# Reading a nanobody interface on an archaeal DUF91 protein

The surface covered by this binder had two parts: a helical face rich in glutamate, and neighbouring strands carrying nonpolar side chains and arginine. It belonged to a DUF91 domain-containing protein from Archaea. None of these binders was made or assayed, so every structure and outcome is a prediction.

Target sequence: MSIISDVLANRLTLLQSINSTLSFEGDTMDTPIGTRALIRVLDNGELIALEFIEPEGMWSESDVLEEYAETVEEGINTTIIVSENEKDKIREEFGQDSIIKIISYDEIGSSLQYIS

Starting nanobody: QVQLQESGGGLVQAGGSLRLSCAASGHTYIIKTMGWFRQAPGKEREFVGAIKLILLKPSYADSVKDRFTISRDNAKNTVYLEMNNLKPEDTAVYYCAAKVGGHSKPFLEEDIDYWGQGTQVTVSS

This is the structural model for those sequences.
């Protein structure tokens, strides 16, 4: 079982335990350089947030960066979940003005930005 | 590097329903948008509808809006076109189409990277 699958399962369990009105749908995407995971957050069928769970190095791939840009452009609350090793680097690269939230695998139990 | 295979076409009575499938294989992780075009005999190929795969956000041509629904089965890399209240003018070869890259570009025929071979839909009156 991969760390990405564990992070996905744990995050879904937390989100479902603290919110009974939103729907949370998990998805995985196998790529040559790693498996990505995604959580879609739906309010009465409307997508309101996306949480991307990324293996090391994935966030900097050009097509992945395009996906992040598209979600922001569509007004979707966007979170990127990465290893602790990458957290500071991705925050520096996106800058302090980015509306994309960056958290680490270790922070998935305490980060509840769109529920509060 | 991507192959698209349509299925589900056939003959149906006017007012009926039909569900088309498009299965993607190969390097499917590069696909950002999948959708459908159709071509009736003697006419230009025209847009039917598309879905952005990450956002699950569909769009439709005005002529099929409210009658057709596009959805995705994430586990199987398959997109569906559910066609309801079919009319004789819906008779056409339906082509699955996929676009890679270009996150903000419209789903235009000239920008399609991969095409399926097509599946015939015939609506009798």
């Amino acid at each position: 079982m991969s760390i990405i699958s564990d992070v996905l399962a744990n995050r879904l369990t937390l989100l479902q335990s603290i919110n009974s009105t939103l729907s949370f749908e998990g998805d995985t995407m196998d790529t040559p350089i790693g498996t990505r995971a995604l959580i879609r957050v739906l309010d009465n069928g409307e997508l309101i947030a996306l949480e991307f769970i990324e293996p090391e190095g994935m966030w900097s791939e050009s097509d992945v960066l395009e996906e992040y840009a598209e979600t922001v452009e569509e007004g979707i609350n966007t979170t990127i979940i990465v290893s602790e090793n990458e957290k500071d680097k991705i925050r520096e690269e996106f800058g302090q003005d980015s509306i994309i939230k960056i958290i680490s695998y270790d922070e998935i139990g305490s980060s509840l930005q769109y529920i509060s | 590097q991507v192959q698209l295979q349509e299925s589900g076409g056939g003959l149906v009575q006017a007012g009926g329903s039909l569900r088309l499938s498009c299965a993607a294989s190969g390097h499917t992780y590069i696909i950002k948008t999948m959708g459908w075009f159709r071509q009736a005999p003697g006419k230009e190929r025209e847009f039917v509808g598309a879905i952005k795969l990450i956002l699950l956000k569909p769009s439709y041509a005005d002529s099929v809006k409210d009658r057709f629904t596009i959805s995705r089965d994430n586990a199987k890399n398959t997109v569906y076109l559910e066609m309801n209240n079919l009319k004789p003018e819906d008779t056409a070869v339906y082509y699955c189409a996929a676009k890679v890259g270009g996150h903000s570009k419209p789903f235009l025929e000239e920008d399609i990277d991969y095409w399926g071979q097509g599946t015939q839909v015939t609506v009798s009156s």

Numbering runs sequentially along each chain, without an antibody scheme. Replacements were always in the binder, whose three recognition loops are CDR1, CDR2 and CDR3. Each trial was compared with the parent sequence, the best design up to that point, and was carried forward only where stated.

## Trial 1

Introducing lysine 32 to arginine, histidine 103 to asparagine and serine 104 to histidine gave no appreciable shift in predicted binding. In CDR1, Arg32 formed salt bridges with target Asp63 and Glu67, but approached the target's positive Arg36. In CDR3, His104 hydrogen-bonded to target Glu73, while Asn103 surrendered most of histidine's helix contacts. Gains and losses may have cancelled.

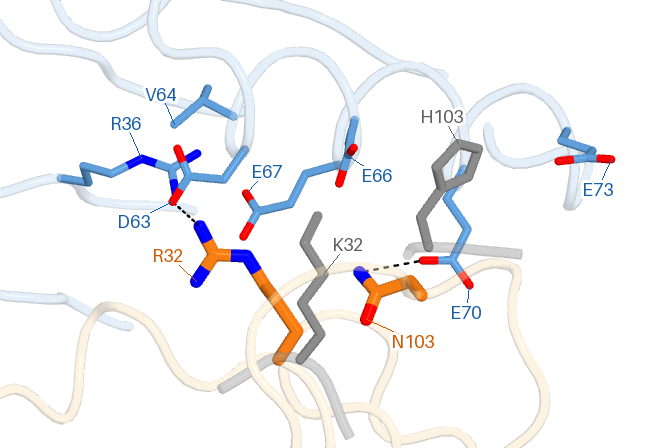
Lysine 32 to arginine and histidine 103 to asparagine near target Asp63, Glu67 and Glu70, with old side chains gray, new ones orange and target residues blue. Each close-up shows one of several predicted models, with close polar atoms joined by dashes; the text follows the consensus of the predictions, so the two can differ.

## Trial 2

Consider lysine 52 to arginine, histidine 103 to lysine and serine 104 to tyrosine. Predicted affinity was essentially neither raised nor lowered. In CDR2, Arg52 bridged target Glu70 and Glu74, where lysine had reached only Glu70. Lys103 paired with target Glu73, but histidine's packing disappeared and binder Leu55 lost two contacts, perhaps offsetting the new charge pairs.

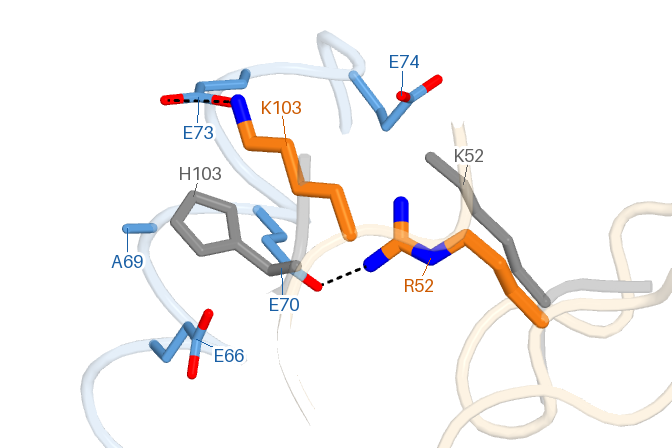
Histidine 103 to lysine and lysine 52 to arginine near target Glu70, Glu73 and Glu74.

## Trial 3

The variant with isoleucine 54 to leucine, leucine 55 to glutamate and glycine 101 to isoleucine was predicted to bind less strongly. Leu54 kept its nonpolar partners, and Ile101 only grazed the target. Glu55, however, put negative charge beside target Glu74, where leucine had nestled, and binder Lys57 lost its bridge to that residue. Repulsion was a likely contributor.

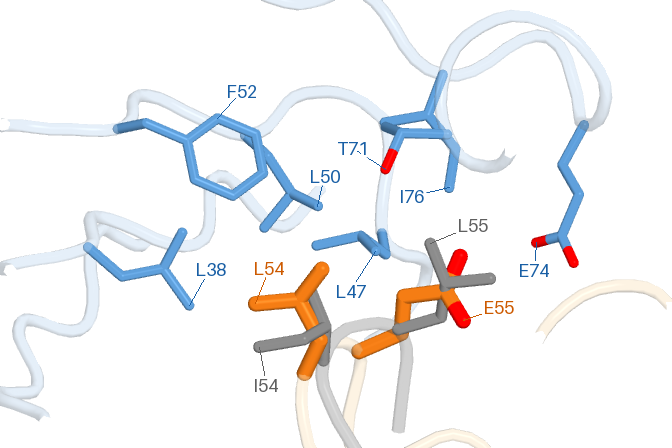
Isoleucine 54 to leucine and leucine 55 to glutamate near target Leu38, Phe52 and Glu74.

## Trial 4

Introducing lysine 32 to valine, leucine 53 to aspartate and lysine 57 to arginine brought a decline in predicted binding. The pose shifted. Arg57 preserved the bridge to target Glu74, while Val32 lost lysine's faint contacts. Asp53 retained the backbone hydrogen bond to target Arg40 but sat near target Glu67, a plausible source of repulsion.

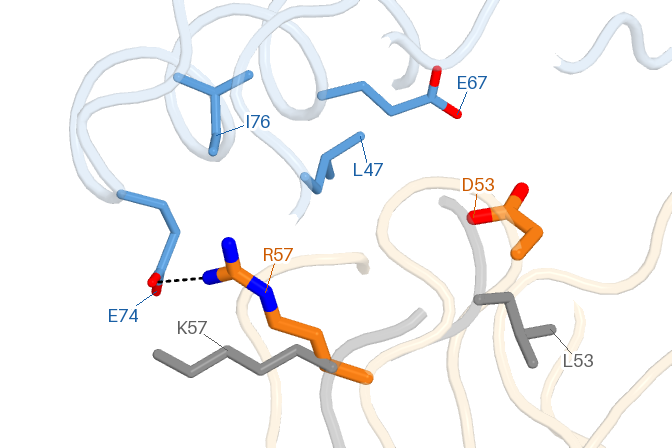
Leucine 53 to aspartate and lysine 57 to arginine near target Glu67 and Glu74.

## Trial 5

Consider lysine 52 to arginine with leucine 55 to isoleucine. Predicted affinity was raised, and this became the parent sequence. Arg52 again spanned target Glu70 and Glu74, as its broad guanidinium group allows. Ile55 exchanged contact with target Thr71 for Ile76, a nonpolar partner suited to a branched hydrocarbon. Neither replacement was tested alone.

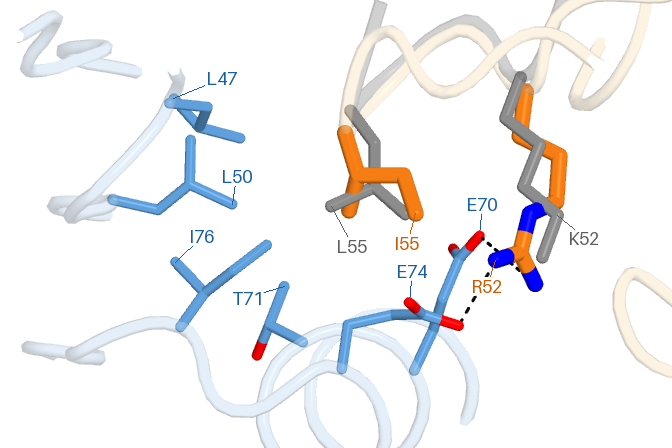
Leucine 55 to isoleucine and lysine 52 to arginine near target Glu70, Glu74 and Ile76.

## Trial 6

The variant with leucine 56 to tryptophan, lysine 57 to asparagine and histidine 103 to glutamine was predicted to bind far less strongly. Trp56 still lay against target Arg40. Short, neutral Asn57 lost the bridge to target Glu74, and Gln103 merely brushed the glutamates histidine had rested against. Binder Lys32 also lost a bridge to target Asp63, suggesting a general loosening along the helix.

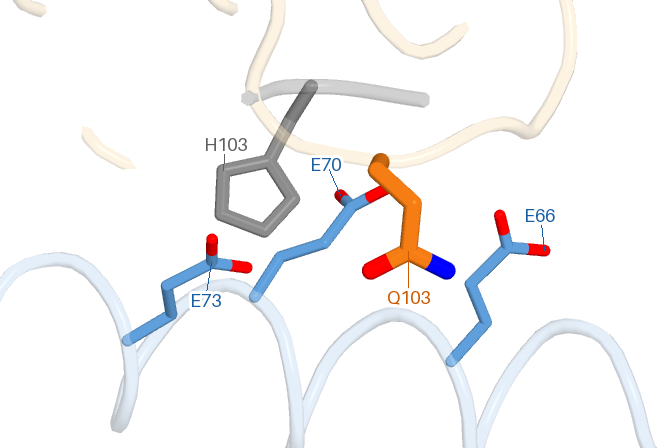
Histidine 103 to glutamine near target Glu66, Glu70 and Glu73, with the old binder overlaid on the new pose.

## Trial 7

Introducing isoleucine 30 to arginine, glycine 101 to serine and glycine 102 to leucine improved predicted binding, giving a new parent sequence. Arg30 made no lasting contact and Ser101 hardly any. Leu102 supplied a side chain against target Glu66 and Glu70, whose methylene groups can support nonpolar packing. Binder Lys105 also gained a bridge to target Glu73. Both gains may have helped.

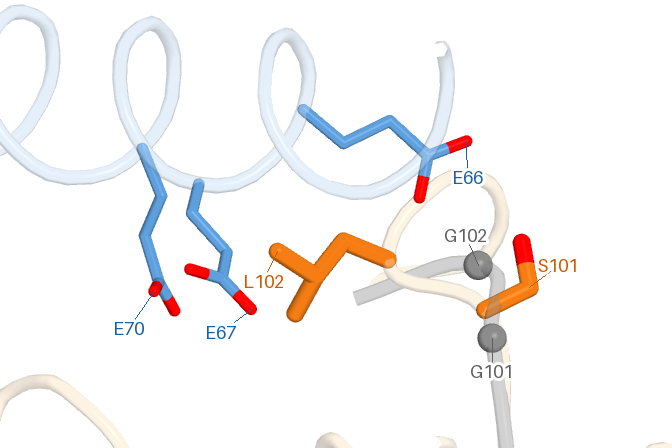
Glycine 102 to leucine and glycine 101 to serine near target Glu66, Glu67 and Glu70.

## Trial 8

Consider lysine 32 to asparagine, arginine 52 to lysine and isoleucine 54 to valine. Predicted affinity was greatly lowered. Lys52 kept both salt bridges, so the likelier causes lay elsewhere. Asn32 lost the bridges to target Asp63 and Glu67. Val54, one carbon shorter than isoleucine, still touched target Phe52 but no longer Met29, Leu38 or Glu67.

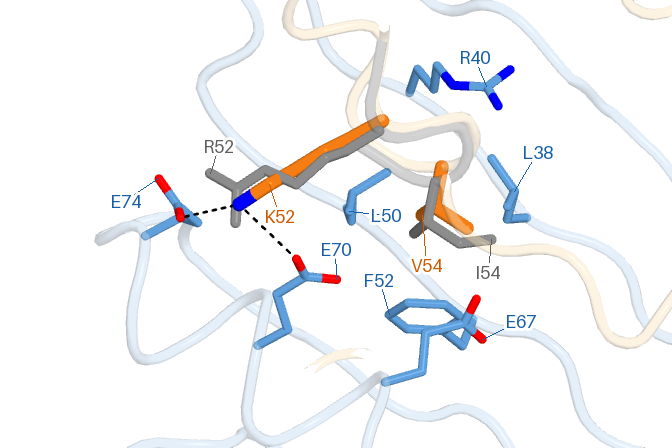
Isoleucine 54 to valine and arginine 52 to lysine near target Leu38, Phe52 and Glu70.

## Trial 9

The variant with lysine 57 to tyrosine, serine 101 to lysine and leucine 102 to isoleucine was predicted to bind less strongly. Tyr57 touched target Glu74 without pairing with its charge, and Lys101 found no salt bridge. Ile102 traded target Glu66 for Glu67, while binder Lys105 released Glu73. The two lost bridges plausibly mattered.

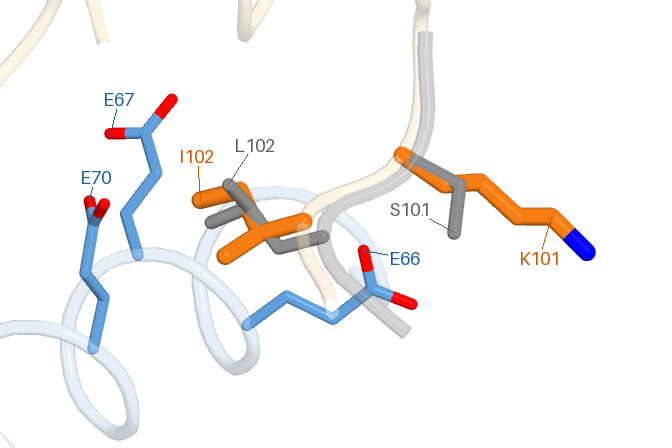
Leucine 102 to isoleucine and serine 101 to lysine near target Glu66, Glu67 and Glu70.

## Trial 10

Introducing leucine 53 to phenylalanine, isoleucine 54 to leucine and isoleucine 55 to glutamine produced a steep decline in predicted binding. Both backbone hydrogen bonds to target Arg40 survived, though Leu54 lost target Met29. Polar Gln55 kept only target Leu47, giving up Glu70, Glu74 and Ile76. Binder Lys57 and Lys105 lost their bridges too, perhaps because CDR2 was less well seated.

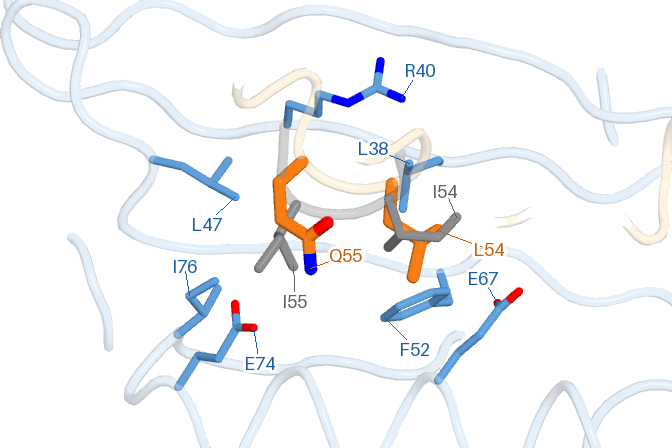
Isoleucine 54 to leucine and isoleucine 55 to glutamine near target Arg40, Leu47 and Ile76.

## Trial 11

Consider tyrosine 29 to phenylalanine, leucine 56 to tyrosine and serine 101 to methionine. Predicted affinity was lowered. Phe29 still rested on target Thr31 and Pro32, and Tyr56 on target Arg40. Met101 lost only a glancing touch with target Glu66. The contacts did not explain the decline.

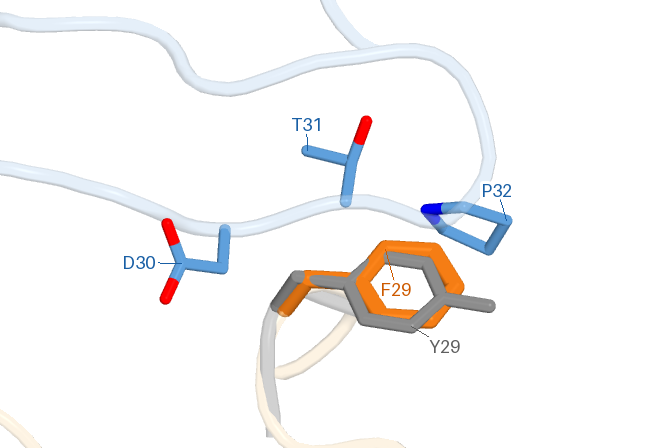
Tyrosine 29 to phenylalanine near target Asp30, Thr31 and Pro32.

## Trial 12

The variant with arginine 52 to proline, leucine 56 to alanine and leucine 102 to methionine was predicted to bind far less strongly. Pro52 lost both glutamate bridges, Ala56 scarcely reached target Arg40, and Met102 kept only target Glu70. Binder Lys57 and Lys105 also came unpaired, so lost charge pairing probably compounded thinner packing.

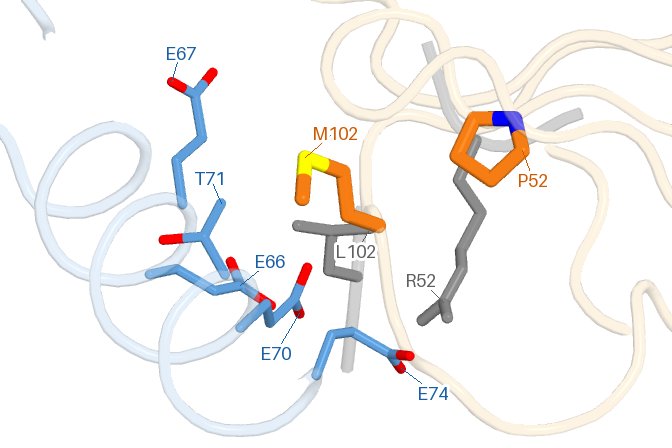
Leucine 102 to methionine and arginine 52 to proline near target Glu66, Glu70 and Glu74.

## Trial 13

Introducing arginine 52 to tyrosine, leucine 53 to alanine and leucine 102 to tyrosine brought a large decline in predicted binding. Ala53 kept its backbone hydrogen bond, and Tyr102 added contact with target Glu67. Neutral Tyr52 lost hold of target Glu70 and Glu74. Binder Lys105 took over both, apparently without compensating, which suggested that the placement of positive charge mattered.

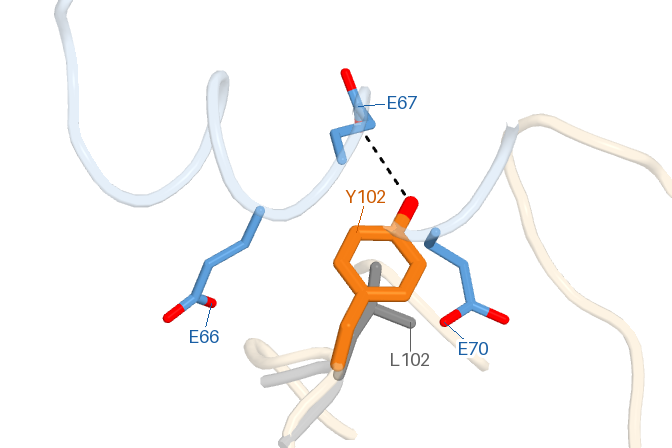
Leucine 102 to tyrosine near target Glu66, Glu67 and Glu70.

## Trial 14

Consider lysine 32 to alanine, arginine 52 to asparagine and leucine 102 to asparagine. Predicted affinity was sharply lowered. Ala32 lost target Asp63 and Glu67, Asn52 offered a hydrogen bond to target Glu70 in place of two bridges, and Asn102 only skimmed the helix. Short, neutral side chains seemed poorly suited to this acidic face.

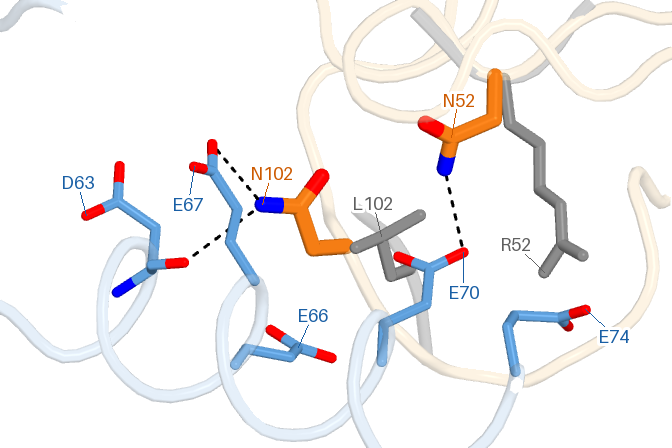
Leucine 102 to asparagine and arginine 52 to asparagine near target Glu66, Glu70 and Glu74.

## Trial 15

The variant with isoleucine 55 to threonine and leucine 102 to alanine was predicted to bind less strongly. Ala102 maintained contact with the helix, and its neighbours gained hydrogen bonds. Smaller, more polar Thr55 kept only target Leu47, while binder Arg52, Lys57 and Lys105 each lost a bridge. As in trial 10, isoleucine may have supported the surrounding charge pairs.

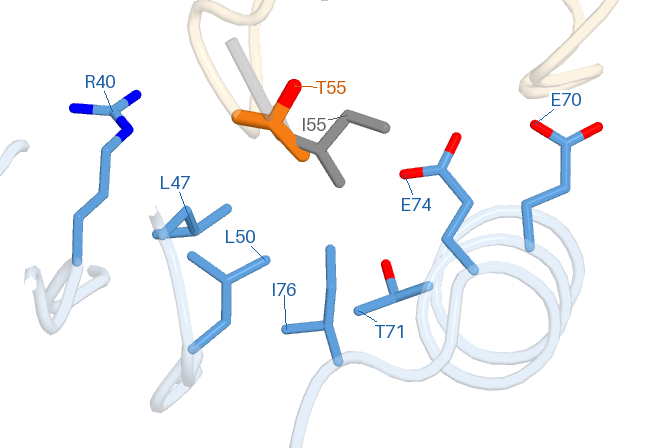
Isoleucine 55 to threonine near target Leu47, Glu74 and Ile76.

## Trial 16

Introducing tyrosine 29 to serine, arginine 52 to lysine and lysine 57 to glutamine gave a large decline in predicted binding. Ser29 exchanged ring packing against target Thr31 and Pro32 for a hydrogen bond to the backbone of Asp30. Lys52 bridged only target Glu70, and Gln57 merely hydrogen-bonded to Glu74. Binder Lys105 also lost its bridge. The new hydrogen bonds appeared to be poor substitutes.

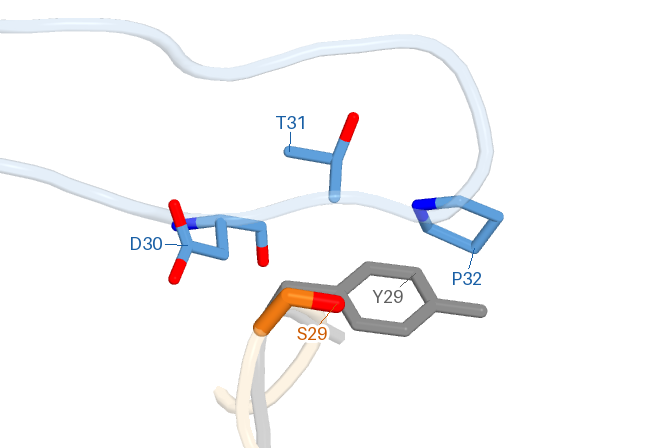
Tyrosine 29 to serine near target Asp30, Thr31 and Pro32.

## Trial 17

Consider proline 58 to threonine, valine 100 to threonine and proline 106 to aspartate. Predicted affinity was raised, and this became the parent sequence. None of these positions, in CDR2 and CDR3, touched the target consistently before or after. Removing prolines might have let the loops settle differently, but the contacts offered no explanation.

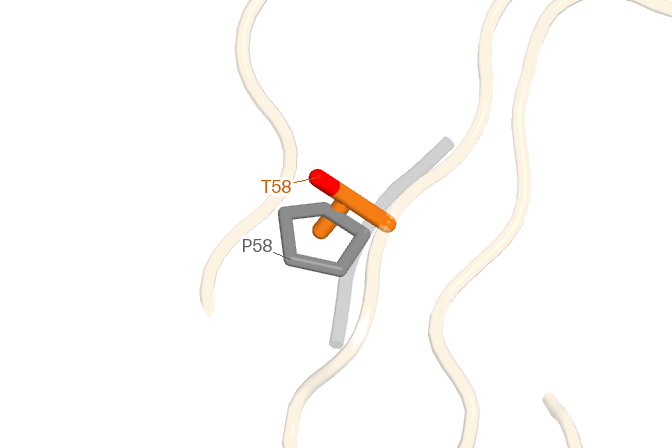
Proline 58 to threonine, with no target residue close enough to draw.

## Trial 18

The variant with tyrosine 29 to histidine and leucine 56 to phenylalanine was predicted to bind less strongly. His29 stayed against target Thr31 and Pro32, and Phe56 against Arg40. Binder framework residue Arg72 even gained a bridge to target Asp27, leaving the decline unexplained by contacts.

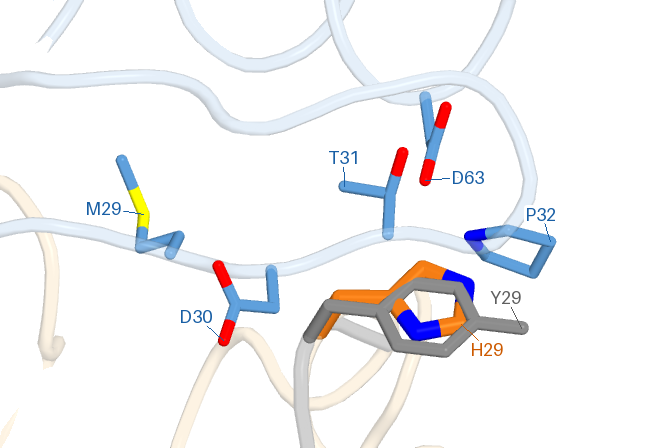
Tyrosine 29 to histidine near target Asp30, Thr31 and Pro32.

## What this target wants from a binder

The best design came from trial 17 and combined the replacements of trials 5, 7 and 17. It was predicted to bind far better than the start, with a confidently modelled interface.

Final nanobody: QVQLQESGGGLVQAGGSLRLSCAASGHTYRIKTMGWFRQAPGKEREFVGAIRLIILKTSYADSVKDRFTISRDNAKNTVYLEMNNLKPEDTAVYYCAAKTSLHSKDFLEEDIDYWGQGTQVTVSS

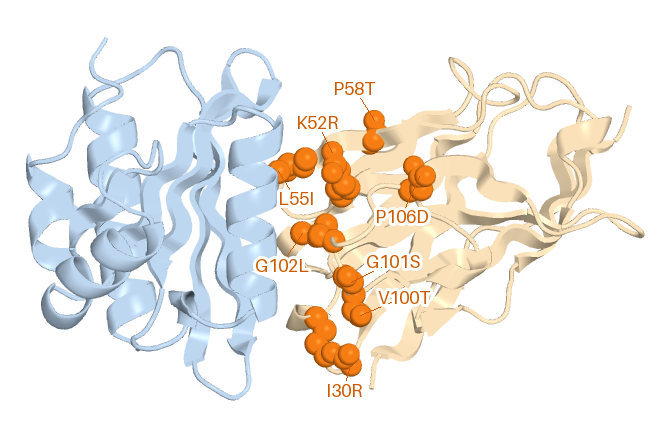
The final complex, with the target pale blue, the binder pale orange and side chains differing from the start as orange spheres.

Replacements always came in groups, so individual preferences remain inferences. The predictions favored long, positive side chains facing the acidic helix: binder Lys32 at target Asp63 and Glu67, Arg52 at Glu70 and Glu74, Lys57 at Glu74, and Lys105 at Glu73.

They also favored close nonpolar packing, with binder Ile54 against target Leu38 and Phe52, Ile55 against Ile76, Leu56 against Arg40, and Tyr29 against Thr31 and Pro32. Binder Leu102 and His103 covered target Glu66, while the backbone at binder positions 53 and 54 held target Arg40.

The predictions disfavored designs with acids at binder positions 53 or 55, neutral residues at 32, 52 or 57, a shorter side chain at 54, polar ones at 55, or aromatic rings at 56.